A minibinder against a Flavobacteriaceae response regulator

The surface covered by this 72-residue minibinder is a largely hydrophobic patch on a response regulator from Flavobacteriaceae. It takes in one face of a helix near the target's N-terminus, along with a loop and the start of a helix near its C-terminus.

Target sequence: MNTAINTVCIIDDDPIYVFGTKKIMESLNFCNHFIVHTNGKKAIDYLIPKLLANDTLPDVILLDLNMPIMDGWQVLDELVKISSSQRIKIYIVSSSVDSRDLKRAKQYELVCNYIVKPFSLDTVHNLIKDIEQRL

Starting binder: SEKKKKKKLIKDSFMKALKRVEENPEADFIDDFFDDFEDNNEFDDEEKKQVDLAKTYAKLLRELLLKKLANQ

Computed backbone of the complex, before any changes:
């Protein structure tokens, strides 16, 4: 069943997190499709052309901070250079509890929220509610 | 390589656990399953963190499915 969300993009190099998150969201019938990128460079190579062309974009991005090649902060820095990136809703999903990371994330207007891994039942429900409220 | 084999083993074990949860969410097996898995393998600290993450997601899926059953 399709709800309000068609495509979720997961940008994360951890296969356990990626597979687990897909299974959780599938059990909730949250979205129709997943797109996965395992580093920031692959994510940028996918997203920037679509932003510049005003093409179809993922409805929600779940972005990890610690990735090889290009980290999550570098992804955000590239996206903010393009005004149409406001069309994307980004949630940072990270194991970091460092208050400096939390404060830094708030400086990016395109970041909807900061979610700490691993997920609990409450964090999954809160994430779903936040995403649905912003539609 | 040995690291690749252990990464695949952890992923395969996780997929087995998730399938069992989906088939019978009422069964309480997850702790025993992953304890046996860790006892039968020598994992380094990073690999143990991955097993702990797999266990966490299996329990989360179980909780969600049990709530769905309770709401039917």
């Amino acid at each position: 069943m399709n709800t309000a969300i068609n495509t979720v993009c997961i940008i994360d190099d951890d296969p356990i997190y990626v597979f687990g998150t897909k299974k959780i969201m599938e059990s909730l019938n949250f979205c129709n499709h997943f797109i996965v990128h395992t580093n920031g460079k692959k994510a940028i190579d996918y997203l920037i052309p679509k932003l510049l062309a005003n093409d179809t974009l993922p409805d929600v991005i779940l972005l990890d901070l610690n990735m090889p090649i290009m980290d999550g902060w570098q992804v955000l820095d590239e996206l903010v250079k393009i005004s149409s990136s406001q069309r994307i809703k980004i949630y940072i999903v990270s194991s970091s509890v460092d208050s400096r990371d939390l404060k830094r994330a708030k400086q990016y207007e395109l970041v909807c929220n900061y979610i700490v891994k691993p997920f609990s039942l409450d964090t999954v429900h809160n994430l779903i509610k936040d995403i649905e409220q912003r539609l | 390589s040995e690291k690749k084999k252990k990464k695949k083993l952890i992923k395969d074990s996780f997929m087995k656990a998730l399938k069992r949860v989906e088939e019978n969410p009422e069964a309480d097996f997850i702790d025993d399953f992953f304890d046996d898995f860790e006892d039968n393998n020598e994992f380094d600290d990073e690999e143990k963190k991955q097993v702990d993450l797999a266990k966490t997601y299996a329990k989360l899926l179980r909780e969600l499915l049990l709530k769905k059953l309770a709401n039917q």

On the target, I16, Y17, F19, G20, K23, I24 and S27 line the first of these helices, with D14 just before it, and P118, F119, S120 and L121 lie alongside. The binder meets them with its first and third helices. Nothing here is measured: the structures are computed, and each edit's effect is inferred from how a structure prediction model scores the interface. Every step is made on the running best and compared with it.

The first step is F14I, in the binder's first helix, where the phenylalanine lies across the target's I16, F19 and G20. The edit is predicted to weaken binding greatly. Isoleucine reaches only I16, and although the binder's M15 and K19 pick up contacts, its L18 leaves the target's K23. A broad ring probably covers the shallow spot over the glycine as a short, branched side chain cannot.

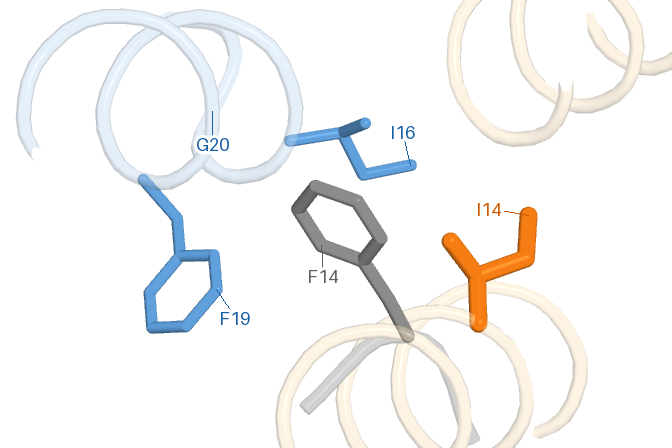
Binder F14I beside target I16, F19 and G20, with the old side chain in gray, the new one in orange and target residues in blue. The close-ups each come from a single predicted structure, whose polar contacts are dashed; only those that persist from model to model count as bonds in the text.

Next come L61H and K68A in the third helix. L61 rests against the target's I24, and K68 hydrogen-bonds to the backbone of its S27. By the score, the pair is far inferior. The histidine only grazes the target's K23, and the alanine has no lasting partner. A polar ring seems a poor cover for I24, though this step cannot separate the two edits.

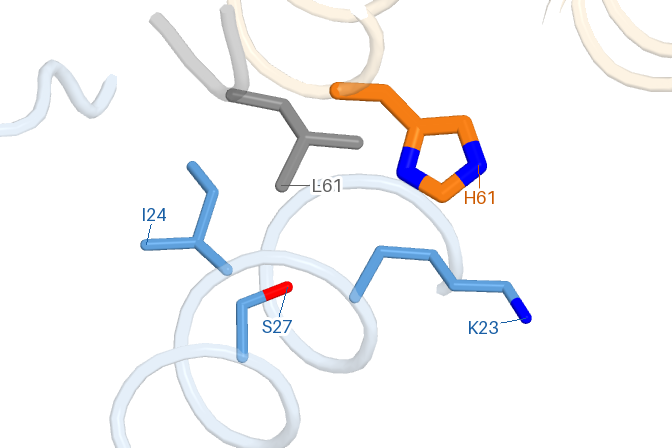
Binder L61H with target K23, I24 and S27.

L60F changes a leucine that sits among the target's I24, F119, S120 and L121. This is expected to reduce affinity sharply. The phenylalanine keeps all those neighbors and adds the target's V124, so the contacts alone do not explain the loss. Perhaps the site fits leucine and takes a rigid ring only awkwardly.

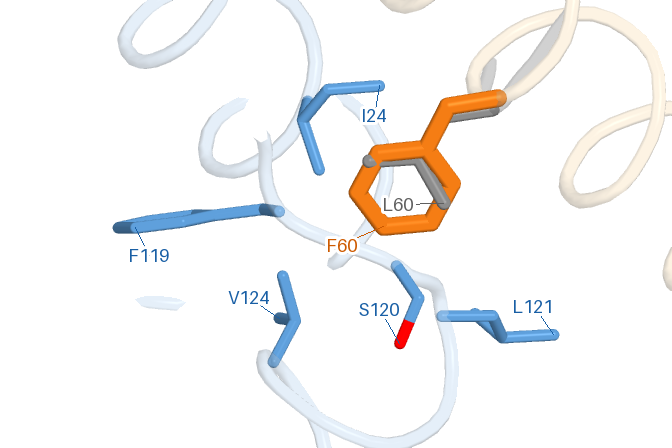
Binder L60F among target I24, F119, S120, L121 and V124.

The binder's L53 touches the target's I16 and Y17, and the next step makes it L53I. The result is inferior by the score. Isoleucine holds I16 but lets go of Y17. It has the same atoms as leucine, but branching closer to the backbone may shorten its useful reach with nothing gained in return.

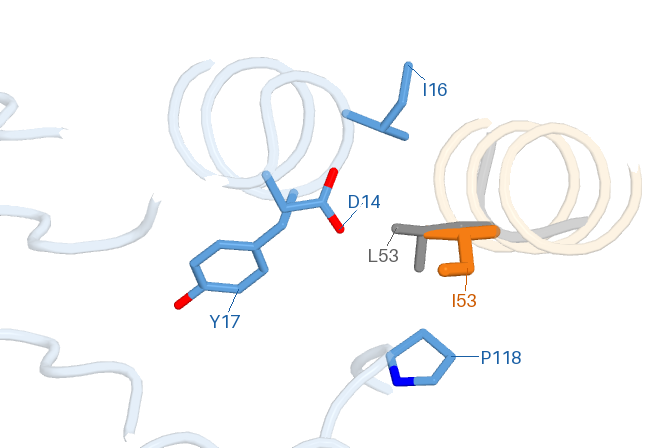
Binder L53I near target D14, I16, Y17 and P118.

F14L returns to the ring that spans the target's I16, F19 and G20. Binding is predicted to weaken, though less than with isoleucine. Leucine retains only F19, while the binder's K7, I10 and K11 settle against the target's P15, I16 and F19, respectively. Each aliphatic replacement keeps a different end of the original footprint, which suggests that the ring's breadth is what counts.

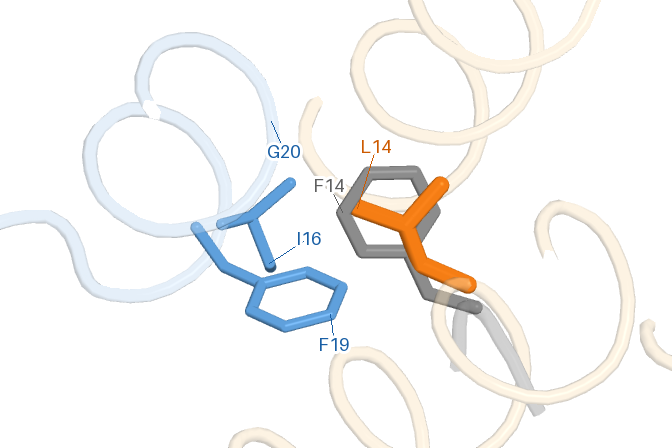
Binder F14L with target I16, F19 and G20.

I10S alters a binder residue that only brushes the target's I16. The edit is expected to reduce affinity. Serine makes no persistent contact, and the binder's E22 now lies near the target's E26, a like charge. The isoleucine may help shelter the hydrophobic edge or steady its own helix, but so faint a contact leaves the cause uncertain.

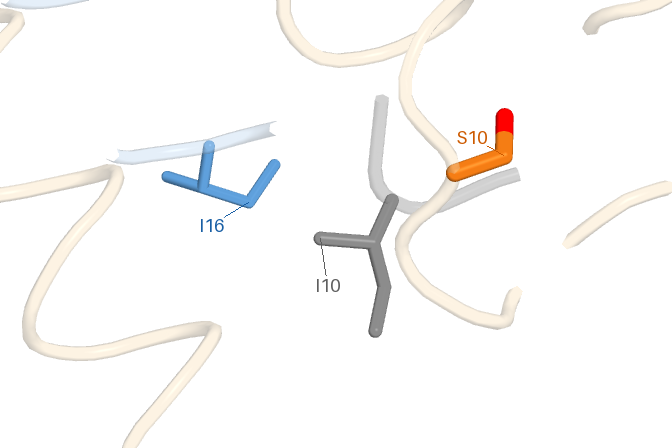
Binder I10S next to target I16.

The binder's A54 also just skims the target's I16, and this step tries A54V. The design is far inferior by the score. Valine does press against I16, but the hydrogen bond from binder Q50 to target D14 disappears, as does the contact of binder K67 with target L121. Losses at both ends of the third helix suggest that the added bulk props it away from the surface.

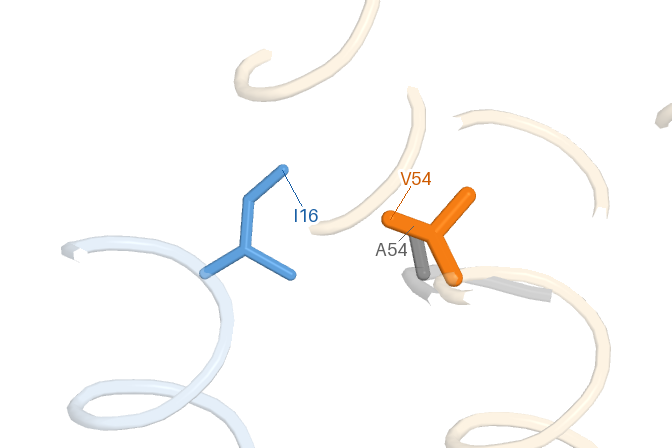
Binder A54V facing target I16.

L18A is then combined with L60F. L18 lies against the target's F19 and K23, and L60 against its I24 and the stretch from F119 to L121. A large drop in affinity is expected. The alanine keeps only F19, the phenylalanine only F119 and S120, and binder T56 parts from target P118. Since L60F is very costly alone, little can be concluded about L18A.

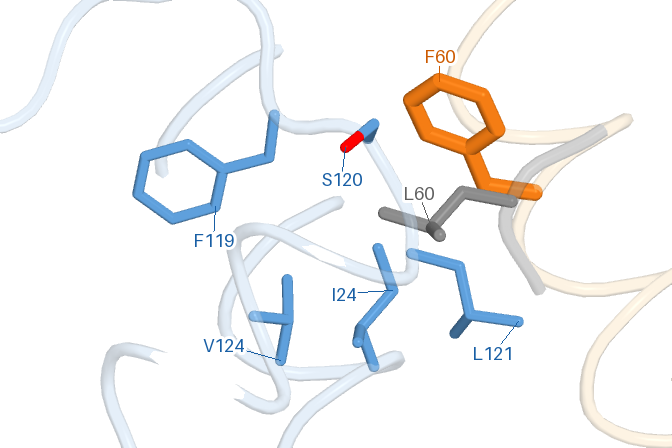
Binder L60F with target I24, F119, S120, L121 and V124.

L53A and A54L together move a leucine one place along the binder's helix, from a position touching the target's I16 and Y17 to one that just reaches I16. The exchange is predicted to weaken binding severely. The model cannot place the binder with confidence, so there are no new contacts to read. Crowding at 54 would agree with the valine result, but the shortening at 53 may contribute too.

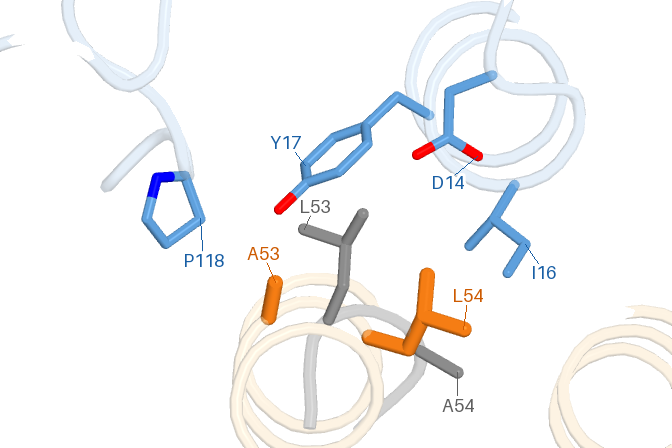
Binder L53A and A54L with target D14, I16, Y17 and P118.

A54R puts a long, charged side chain in place of the methyl group that skims the target's I16. By the score it is far inferior. Again no reliable arrangement of the complex emerges, and this time position 54 alone is responsible. There is probably too little room here even for a flexible side chain.

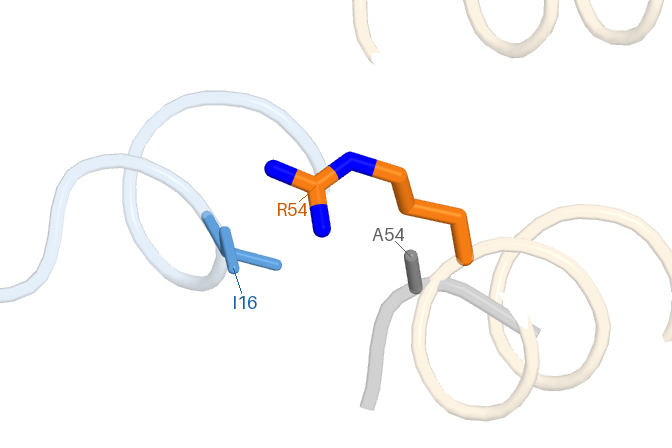
Binder A54R beside target I16.

The next step pairs L53W with E63Y. The leucine contacts the target's I16 and Y17, and the glutamate leans on its L121. Together they are expected to reduce affinity greatly. The tryptophan trades its old partners for the target's D14, S95, K117 and P118. The tyrosine stays on L121, but the binder's L64 and K67 both leave it. Either ring could be disturbing the helix's fit, and the blame cannot be divided.

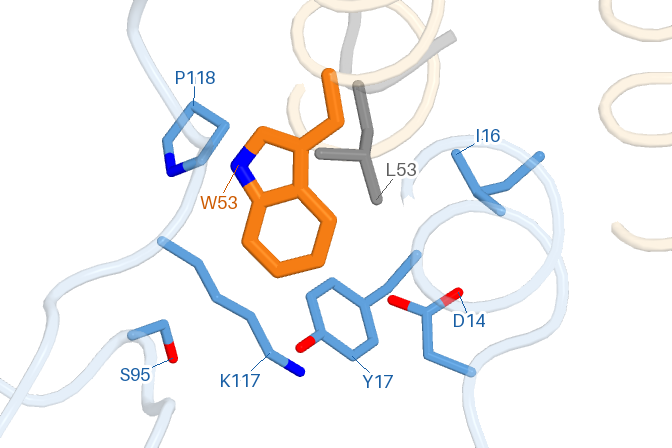
Binder L53W with target D14, I16, Y17, S95, K117 and P118.

L60Y revisits the leucine nestled among the target's I24, F119, S120 and L121. It is predicted to weaken binding, by less than L60F does. Tyrosine retains F119 and S120 but loses I24 and L121, and binder K67 also slips off L121. Both rings fall short of leucine, pointing to a preference for its shape, though the contacts do not show why tyrosine costs less.

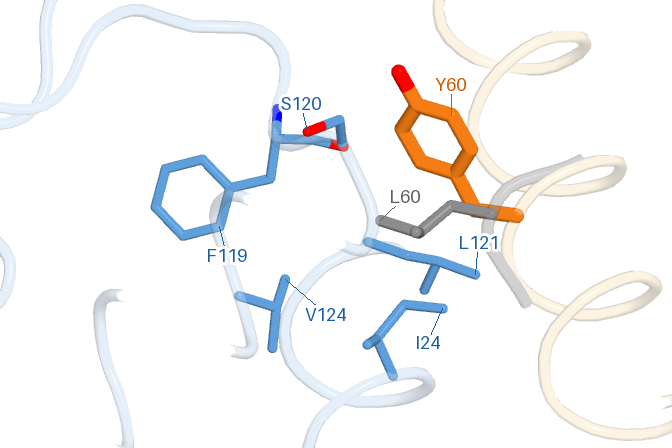
Binder L60Y with target I24, F119, S120, L121 and V124.

L61M and L64Y replace two binder leucines that share the target's I24, with L64 also touching its L121. This combination is far inferior by the score. The binder's placement is too uncertain to interpret. Reshaping both residues may spoil the hydrophobic cover of I24, but neither edit is tested alone here.

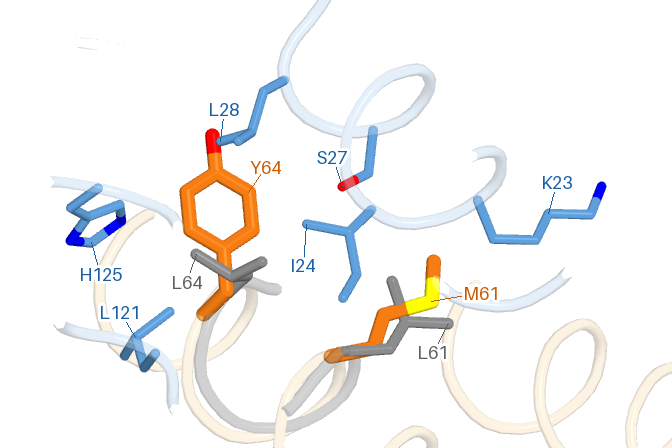
Binder L61M and L64Y with target K23, I24, S27, L28, L121 and H125.

L64Y is now joined with F14L, changing both the leucine on the target's I24 and L121 and the ring on its I16, F19 and G20. Binding is predicted to weaken markedly. L14 again keeps only F19. Y64 gives up I24, keeps L121, reaches the target's S27 and L28, and hydrogen-bonds to the S27 backbone, while binder K68 loses its own bond there. As the pair fares worse than F14L alone, the tyrosine appears to add a cost, perhaps by uncovering I24.

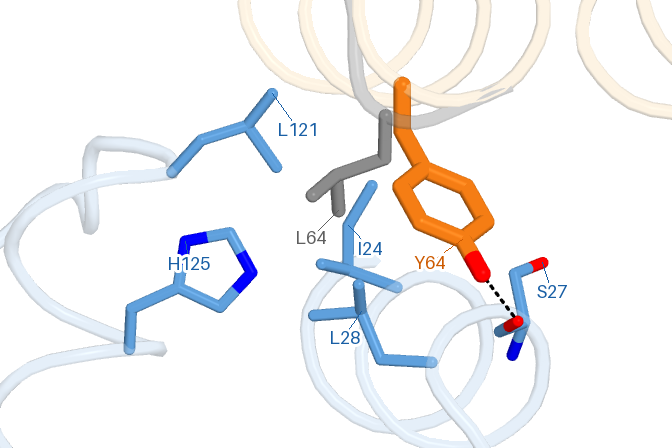
Binder L64Y with target I24, S27, L28, L121 and H125.

K68S shortens the binder lysine that hydrogen-bonds to the backbone of the target's S27. Predicted binding is essentially unchanged. Serine holds no steady contact, so this bond seems dispensable, as exposed hydrogen bonds competing with water often are. That makes L61H the likelier cause of the earlier loss with K68A, although alanine itself is never tested alone.

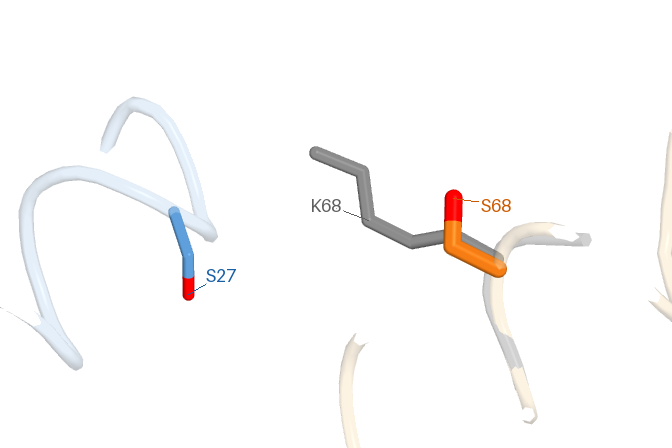
Binder K68S near target S27.

M15K and L64I come next. The methionine lies on the target's F19, and the leucine on its I24 and L121. The pair is expected to enhance affinity, and it becomes the running best, with both edits carried forward. Lysine still lies on F19, presumably through its hydrocarbon stem, with its charge free to face water. Isoleucine keeps I24 and L121 and adds the target's L28, while binder I10 closes on target I16. The wider hydrophobic contact is a plausible reason, but the gain cannot be assigned to either edit.

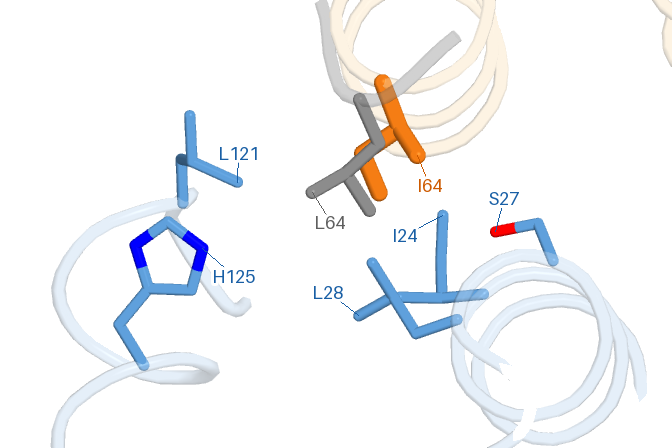
Binder L64I with target I24, S27, L28, L121 and H125.

On this background, Q50R replaces the glutamine that hydrogen-bonds to the target's D14. The score rates it about level, and the edit is not kept. Arginine forms a salt bridge with D14 and touches the target's I16. However, binder I10 loses I16, binder L53 loses target Y17, and binder Y57 loses a hydrogen bond that it makes to target T21 in the running best. The gains and losses may simply cancel.

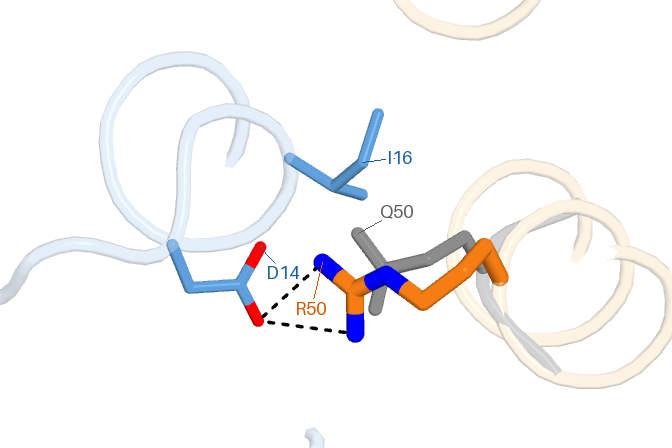
Binder Q50R with target D14 and I16.

L53K changes a leucine that, in the running best, contacts the target's I16, Y17 and P118. This edit is predicted to strengthen binding and joins the running best. Lysine keeps I16, gives up the others and forms a salt bridge with the target's D14. The I10 contact and the Y57 hydrogen bond are lost here too. Position 53 lies between hydrophobic surface and an acid, and lysine probably serves both with its stem and charged tip, as isoleucine, alanine and tryptophan cannot.

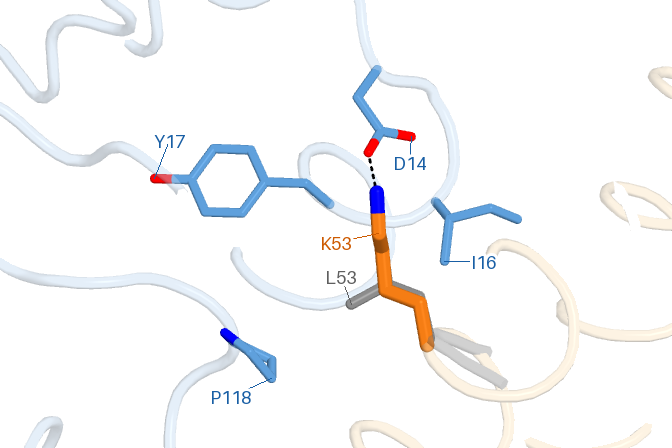
Binder L53K with target D14, I16, Y17 and P118.

K11L and A54Y alter a lysine resting on the target's P15 and the alanine just within reach of its I16. The result is far inferior by the score. Leucine touches both P15 and I16, and tyrosine lies against I16 and the target's D14, hydrogen-bonding to the latter. Yet binder Q50 loses D14, K53 loses I16, and I64 loses the target's I24. This resembles the disruption seen with A54V, so bulk at 54 is the likelier cause, though K11L is not isolated.

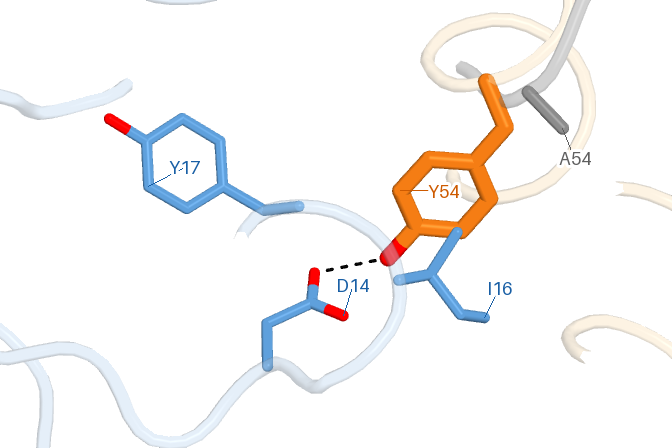
Binder A54Y with target D14, I16 and Y17.

The best design overall carries M15K, L53K and L64I. It is far superior to the start by the score, and its interface is predicted with confidence.

Final binder: SEKKKKKKLIKDSFKKALKRVEENPEADFIDDFFDDFEDNNEFDDEEKKQVDKAKTYAKLLREILLKKLANQ

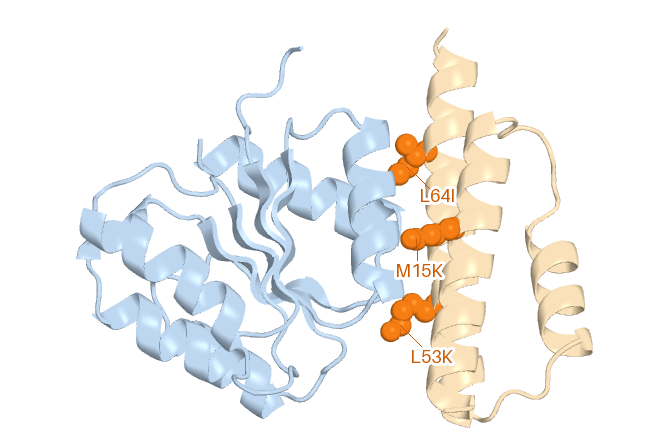
The whole final complex, with the target in pale blue, the binder in pale orange and the side chains that differ from the start as orange spheres.

What the predictions favor against this target is a closely fitted hydrophobic center with charged residues at its rim. On the binder's first helix, that means a broad ring at F14 over the target's I16, F19 and G20, and isoleucine rather than serine at 10. On the third, it means aliphatic side chains at L60, L61 and I64 around the target's I24, with L60 also reaching F119 to L121 and I64 reaching L28. Binder Y57 spans the target's Y17, I24, P118 and F119 and hydrogen-bonds to the F119 backbone, but it is never edited, so its importance is inferred from structure alone.

At the rim, the predictions favor lysine at binder position 53, paired with the target's D14. They accept lysine at 15 beside the target's F19, arginine at 50 and serine at 68, while the salt bridge from binder E22 to target K23 persists untested. They argue against anything larger than alanine at 54, smaller aliphatic residues at 14 and aromatic rings at 60, and, less certainly, against histidine at 61 and tyrosine at 64. On this surface, an added contact seems to help only when the rest of the binder can stay seated.